The target is a DUF6894 domain-containing protein from the Rhizobium/Agrobacterium group. The site considered here spans an acidic loop, the neighbouring strands and one face of a helix, and the binder is a nanobody of 117 residues.

The target sequence is: MTRYFFHISQSGQTVLDHEGDEFASLDDARTNAVKAVRELVAAKIKSGLIILNEHMEVRDEADALRLIISFHEVIEGQLKR

The starting binder is: DVQLVESGGGVVQPGGSLRLSCVASGYSISIMRIGWYRQAPGKEREKVAHINFSDTTSYADSAKGRFTISRDESKNTVYLQMNSLRPEDTAAYYCRAFDLRTGETYWGQGTLVTVSS

Backbone model:
């Protein structure tokens, strides 16, 4: 189990996940991050808010950046075809 | 602002069961890491269980196999089903939510669980 932190960043501002959560693999952490971004995007859409350049940074306990999940790319992945 | 209200605590005999409820208001639980913590007299507050914003669950070792966290989004409510209760489970149980959008943490006022023979 490895602890990962799910921070939300937009243009020089970051909201920190100071608690994190444990996952068996980076792939499991990626699945959780993508699902979280989907829910956050859905909530913004329902509220009539614009999706700008937001992204989720997934970092480990050493503060090493392991994943970046772009809000735009998650939306684009749902729109392909 | 999120508000959390716990209920369902009480006094039970060892081996008994209780279901705790945490009703959230102010925002949807679907995008929160939300769960249960407890604090026994003279001890540090400790995590019991949480459910992540994508329905991934985690349990403290002391709770595994006995406690189940779940949620009902239609009622904006998170539950902790506690089975096979032991005297060591006696504590104040608190609902806690972490909102990834704001980085804010919210606590309920707590509900008391007493397990005694």
């Amino acid at each position: 189990m490895t602890r990962y932190f799910f921070h939300i960043s937009q243009s020089g501002q970051t909201v920190l996940d100071h608690e994190g959560d444990e996952f068996a693999s980076l792939d499991d952490a990626r699945t959780n991050a993508v699902k979280a971004v989907r829910e956050l995007v859905a909530a913004k859409i329902k509220s009539g808010l614009i999706i700008l350049n937001e992204h989720m940074e997934v970092r480990d306990e050493a503060d090493a950046l392991r994943l970046i999940i772009s809000f735009h790319e998650v939306i684009e992945g749902q729109l392909k075809r | 602002d999120v508000q959390l209200v716990e209920s369902g605590g009480g006094v039970v005999q060892p081996g008994g069961s209780l279901r705790l409820s945490c009703v959230a208001s102010g925002y949807s639980i679907s995008i929160m890491r939300i769960g249960w913590y407890r604090q026994a007299p003279g001890k540090e507050r400790e995590k019991v269980a949480h459910i992540n914003f994508s329905d991934t669950t985690s349990y403290a070792d002391s709770a595994k196999g006995r406690f189940t966290i779940s949620r009902d989004e239609s009622k904006n409510t998170v539950y902790l089903q506690m089975n096979s209760l032991r005297p060591e489970d006696t504590a104040a149980y608190y609902c806690r939510a972490f909102d990834l959008r704001t980085g804010e943490t919210y606590w309920g006022q707590g509900t008391l669980v007493t397990v005694s023979s």

All structures, and the effect of every mutation, are inferred from computation rather than measured. Residues are numbered sequentially along each chain, not by an antibody scheme.

At the start, binder R33 in CDR1 and R96 in CDR3 form salt bridges with the acidic loop, while CDR2 lies against target D21 and the helix. Each trial mutates the best design so far, called the parent, which is replaced only when a variant improves on it.

The first variant, R33S with F98W, shows a large loss in predicted affinity. In the parent, binder R33 forms salt bridges with target D17 and E19 and rests on G20, while binder F98 lies against target D17 and H18. The variant cannot be placed reliably on the target. Serine has neither the charge nor the reach of arginine, a plausible cause, although the bulkier tryptophan may contribute.

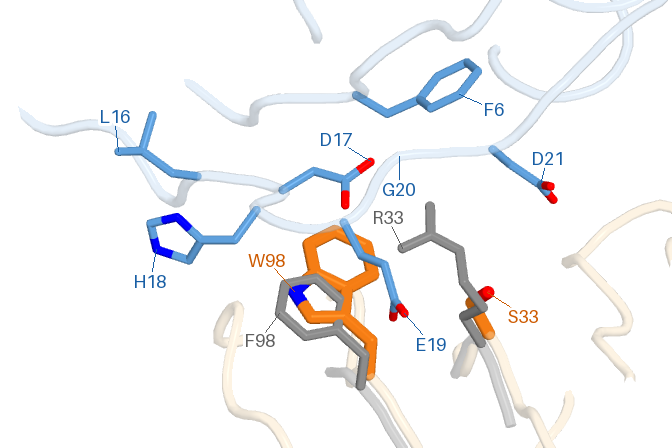
Binder mutations R33S and F98W, with old side chains in gray, new ones in orange and target residues, including D17, H18 and E19, in blue. Here and below, any dashes link polar atoms that lie close in one sampled model; the text goes by what most predictions agree on, which may be fewer bonds.

Prediction places the combination of N52L, F53Y, L100D and T102N far below the parent. Binder N52 originally hydrogen bonds to target D21, F53 lies on the helix, L100 covers target D17, and T102 grazes target V15. No dependable binding mode emerges for the variant. Leucine cannot keep the side-chain hydrogen bond, and an aspartate beside D17 would bring like charges together; either could be responsible.

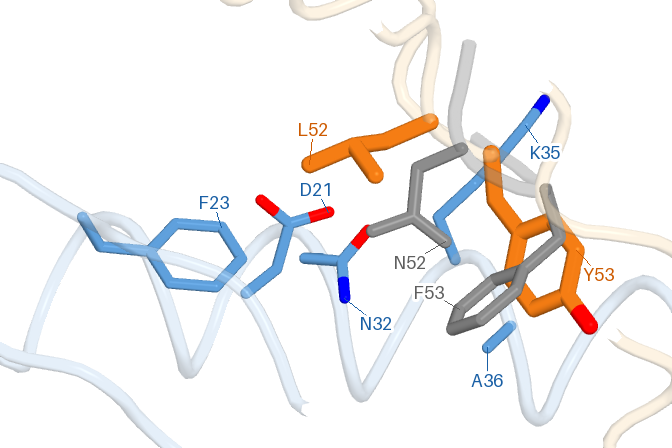
Mutations N52L and F53Y, with target D21, F23, N32 and A36.

In the mutant carrying S30K and R33N, predicted binding is greatly diminished. Binder S30 only brushes target E39 in the parent, whereas R33 pairs with the loop's acids, and the mutant's position on the target is uncertain. Asparagine is polar but neutral, so this trial and the first both suggest a need for arginine's charge or length, though neither isolates it.

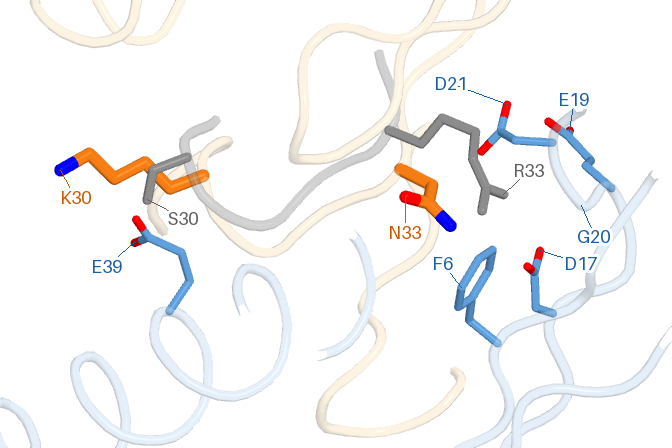
Mutations S30K and R33N, with target D17, E19 and E39.

G103S seems to enhance predicted affinity. Binder G103, in CDR3, makes only glancing contact with target V15 and L16, whereas serine hydrogen bonds to the backbone of L16. A small polar residue appears well suited to this accessible stretch of main chain, and replacing glycine may also steady CDR3. The mutation is carried forward.

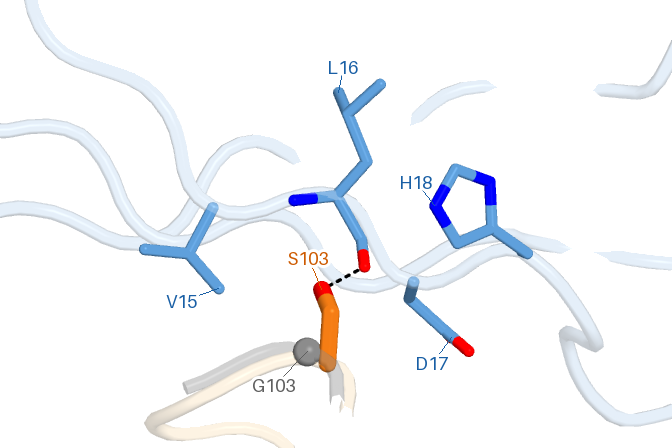
Mutation G103S beside target V15, L16, D17 and H18.

Together, I31S and H50F leave the binder's modelled hold on the target about as it was. Binder I31 lies against target E39 and L40, and serine instead hydrogen bonds to the E39 backbone. At binder position 50, phenylalanine keeps histidine's contact with target D21 but not its hydrogen bond. Binder S30 and N52 also lose hydrogen bonds, while Y27 and L100 gain contacts with target A43 and F6, respectively. These changes may roughly cancel, and neither mutation is kept.

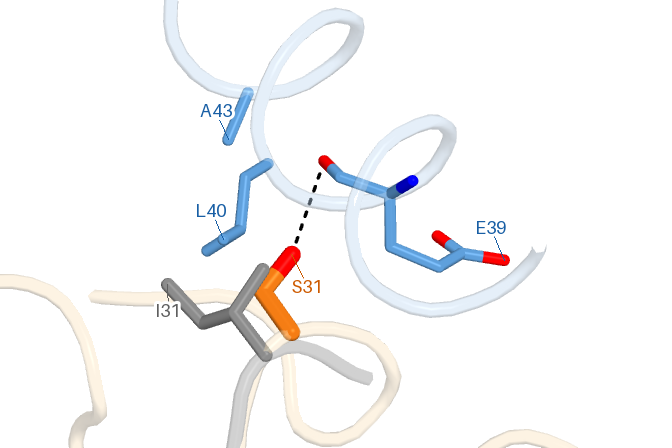
Mutation I31S beside target E39, L40 and A43.

Variant I31L shows essentially no change in computed affinity. Leucine keeps the contacts of isoleucine with target E39 and L40 and also reaches A43. This part of the helix apparently accepts either isomer, and the added contact brings no evident benefit, so I31 stays.

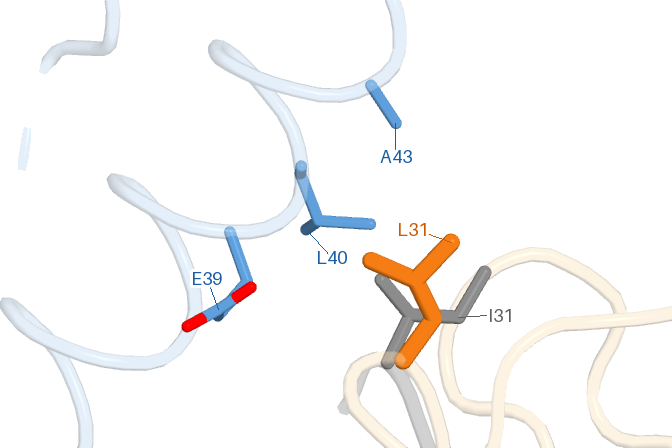
Mutation I31L beside target E39, L40 and A43.

The pair N52S and R101E ranks above the parent in predicted binding. Binder residue 52 remains against target F23, but its hydrogen bond moves from D21 to N32. At binder position 101, arginine rests on target L40; glutamate keeps that contact, adds I8 and forms a salt bridge with K44, although it also approaches the like charge of E54. Pairing with the lysine plausibly outweighs that repulsion, but the serine may share the credit. Both mutations enter the parent.

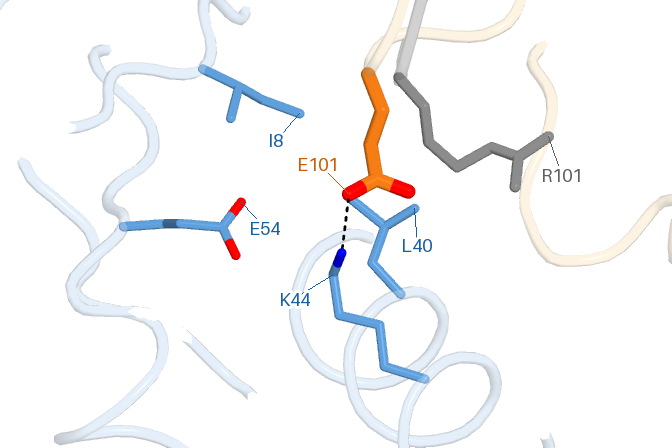
Mutation R101E among target I8, L40, K44 and E54.

In the mutant combining I34A, S52N, F53H and D99S, modelled binding is diminished. Asparagine at binder position 52 still touches target F23 and N32 but lacks serine's hydrogen bond. H53 keeps the backbone hydrogen bond to target N32 and the contact with A36, while losing K35. Binder Y37 also loses its bond to target E19, though R33 gains a salt bridge with target D21. Positions 34 and 99 make no lasting target contact before or after, so any effect of theirs is probably indirect. No single cause can be assigned.

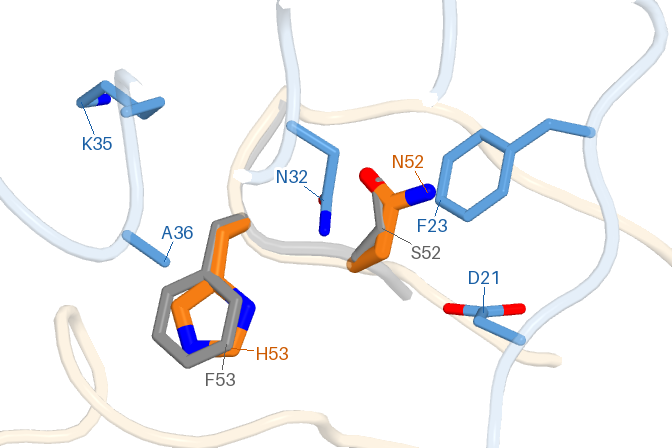
Mutations S52N and F53H, with target F23, N32, K35 and A36.

The set I31L, F53H, F98Y and S103G appears to reduce predicted affinity. Binder L31 preserves its helix contacts, H53 again loses target K35, and Y98 exchanges contact with target D17 for a hydrogen bond to the L16 backbone. Glycine at 103 gives up serine's bond to that same residue and merely skims target V15. Because it reverses a mutation that helps on its own, S103G is the likeliest contributor.

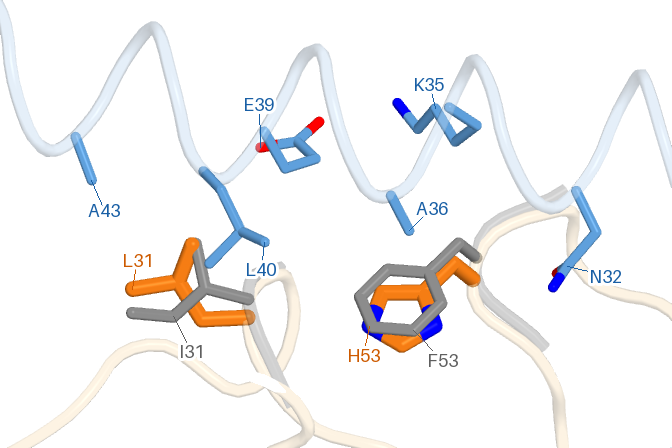
Mutations I31L and F53H, with target N32, K35, A36, E39 and L40.

With R33Y, F53Y, L100R and S103N, the binder's predicted hold is far looser. In the parent, these positions supply the salt bridges to target D17 and E19, contact with the helix, cover for D17 and the bond to the L16 backbone. The variant has no trustworthy placement. Removal of R33 is again a likely cause, and an arginine at position 100 evidently does not compensate in this combination.

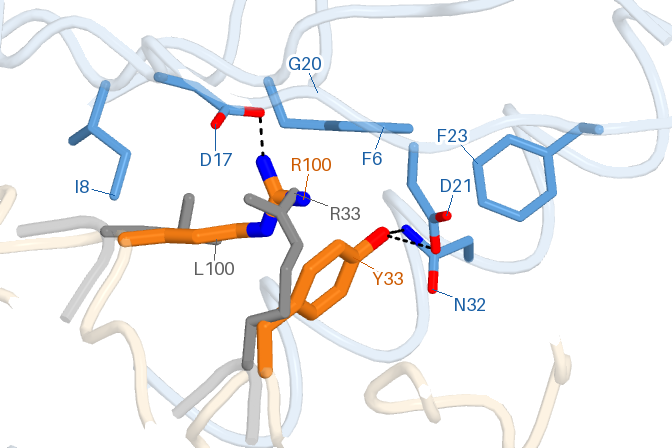
Mutations R33Y and L100R, with target F6, D17, G20 and D21.

Variant I31L, now tried on the parent carrying S52 and E101, gives no appreciable change in expected affinity. Both side chains contact target E39, L40 and A43. Among the shifts elsewhere, binder R33 gains a salt bridge with target D21 and binder E101 loses contact with target I8, with no apparent net effect. Isoleucine is retained.

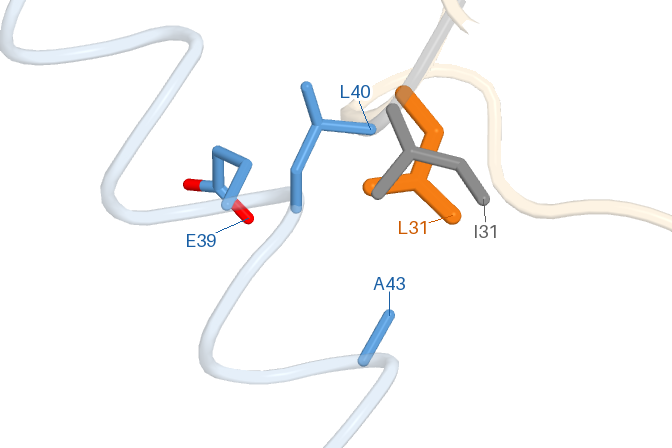
Mutation I31L, with target E39, L40 and A43.

Prediction puts E101I far below the parent. Isoleucine still lies against target L40, but the salt bridge with K44 and the contact with I8 disappear, as does the packing of binder S30 against target E39. Removing the like charge near target E54 does not make up for this. As a lone mutation, E101I gives direct evidence for the value of the glutamate, and suggests that hydrophobic contact here is no substitute for charge pairing.

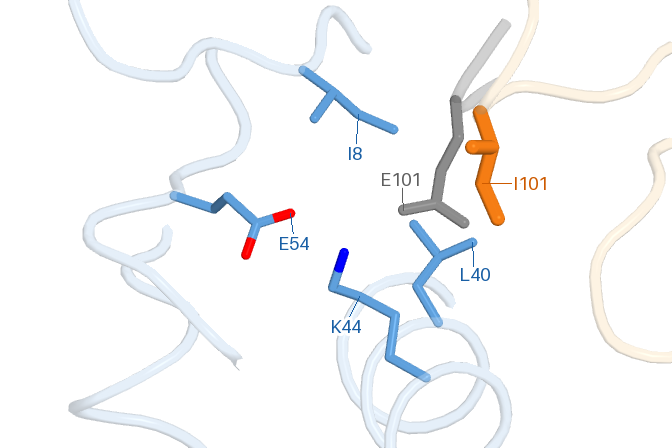
Mutation E101I among target I8, L40, K44 and E54.

In mutant S30E, computed binding is roughly preserved. Binder S30 both touches and hydrogen bonds to target E39, and glutamate keeps only the contact. Elsewhere, binder K47 no longer sits close to the like charge of target R3. The hydrogen bond therefore seems either minor or offset, and the parent keeps its serine.

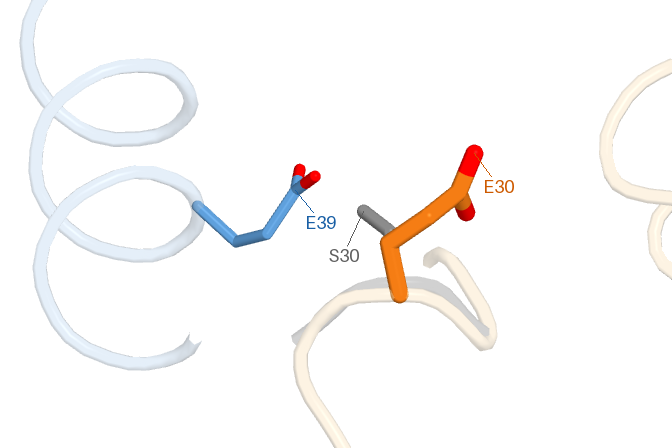
Mutation S30E beside target E39.

Combining R33V, R96Q, L100M and T102N seems to diminish predicted affinity severely. The arginines that pair with target D17 and E19 become neutral residues, while the leucine over D17 and the threonine near V15 change as well. The prediction settles on no reliable arrangement of the complex, which fits a need for positive charge opposite the acidic loop.

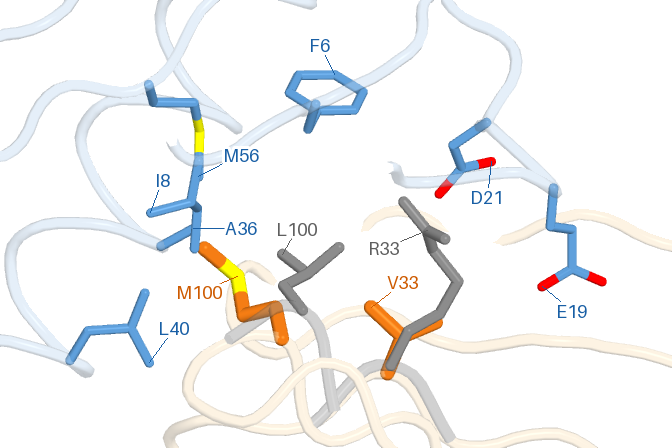
Mutations R33V and L100M, with the variant laid onto the parent's pose, near target F6, I8, E19 and D21.

I31V leaves the binder's expected grip much as it was. The shorter valine keeps contact with target E39 and L40 but no longer reaches A43. Taken with the leucine trials, this suggests that contact with A43 matters little at this position. The parent is unchanged.

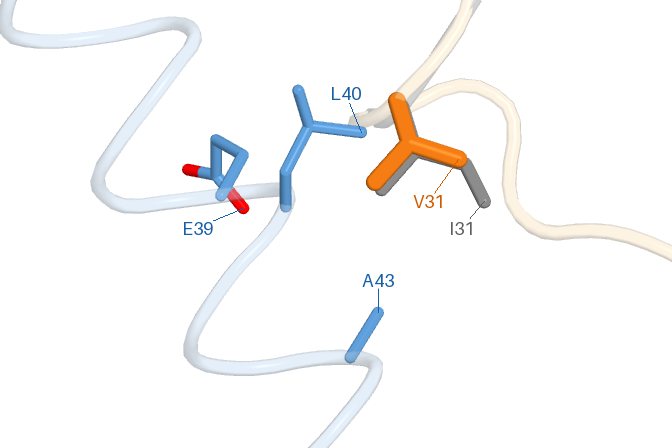
Mutation I31V beside target E39, L40 and A43.

The variant with F53M, S58H, R96S and F98W shows a loss in modelled affinity. Binder M53 stays on the helix, W98 stays against target D17, and H58 makes a new hydrogen bond to the backbone of target E22. However, S96 cannot replace arginine's salt bridge with target E19, which also loses its bonds to binder R33 and Y37. This loss of partners for E19 may explain the result, despite new salt bridges from binder R33 and E73 to target D21 and K35, respectively.

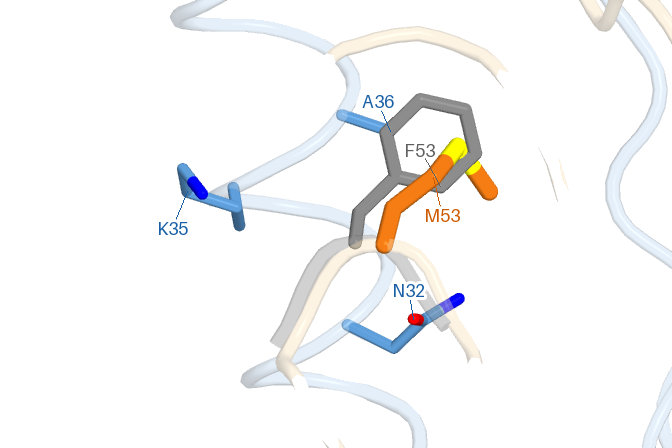
Mutation F53M beside target N32, K35 and A36.

Prediction ranks the combination of M32L, F53H, F98Y and E104R above the parent. Where binder F98 simply rests on target D17, tyrosine also contacts E19 and hydrogen bonds to the backbones of L16 and H18. Binder H53 keeps target N32 and A36 but not K35, and positions 32 and 104 make no persistent target contact in either form. Binder R33 gains bonds to target G20 and D21, and L100 reaches target F6, while Y37 releases target E19 and E101 leaves target I8. The tyrosine hydroxyl is an attractive explanation, but F98Y and F53H also occur in the weaker variant containing S103G, so any benefit may depend on context or come from the other mutations. All four are kept.

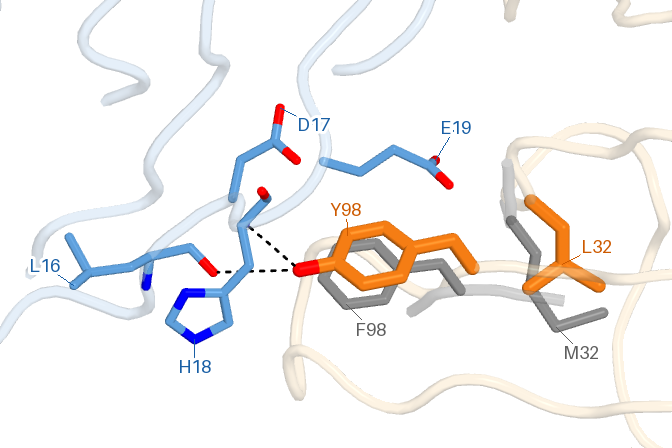
Mutations F98Y and M32L, with target L16, D17, H18 and E19.

This last variant is the best overall, and its predicted binding is far better than that of the starting design. It carries M32L, N52S, F53H, F98Y, R101E, G103S and E104R.

Its sequence is: DVQLVESGGGVVQPGGSLRLSCVASGYSISILRIGWYRQAPGKEREKVAHISHSDTTSYADSAKGRFTISRDESKNTVYLQMNSLRPEDTAAYYCRAYDLETSRTYWGQGTLVTVSS

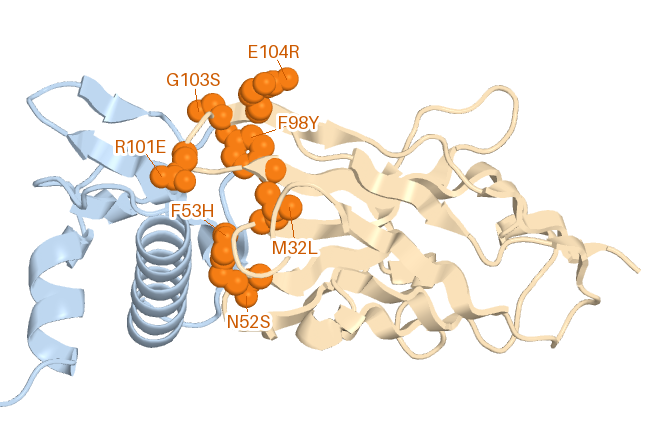
The whole final complex, with the target in pale blue, the binder in pale orange and the side chains that differ from the start as orange spheres.

Against this target, the predictions favor a binder that matches charge locally. Arginines at binder positions 33 and 96 meet the acidic patch of target D17, E19 and D21, while glutamate at 101 pairs with target K44. They also favor hydrogen bonds to the backbone of the target loop, from a small serine at 103 and, less certainly, a tyrosine at 98. Serine at 52 appears to suit target N32, and leucine at 100 lies against target F6 and D17. Only the preferences at 101 and 103 rest on single mutations; the others are inferred from combinations.

Binder position 31 accepts isoleucine, leucine or valine against the helix, and position 30 tolerates glutamate. The predictions argue against replacing E101 with a purely hydrophobic side chain or returning position 103 to glycine, and every combination that removes R33, R96 or L100 is predicted to bind more weakly.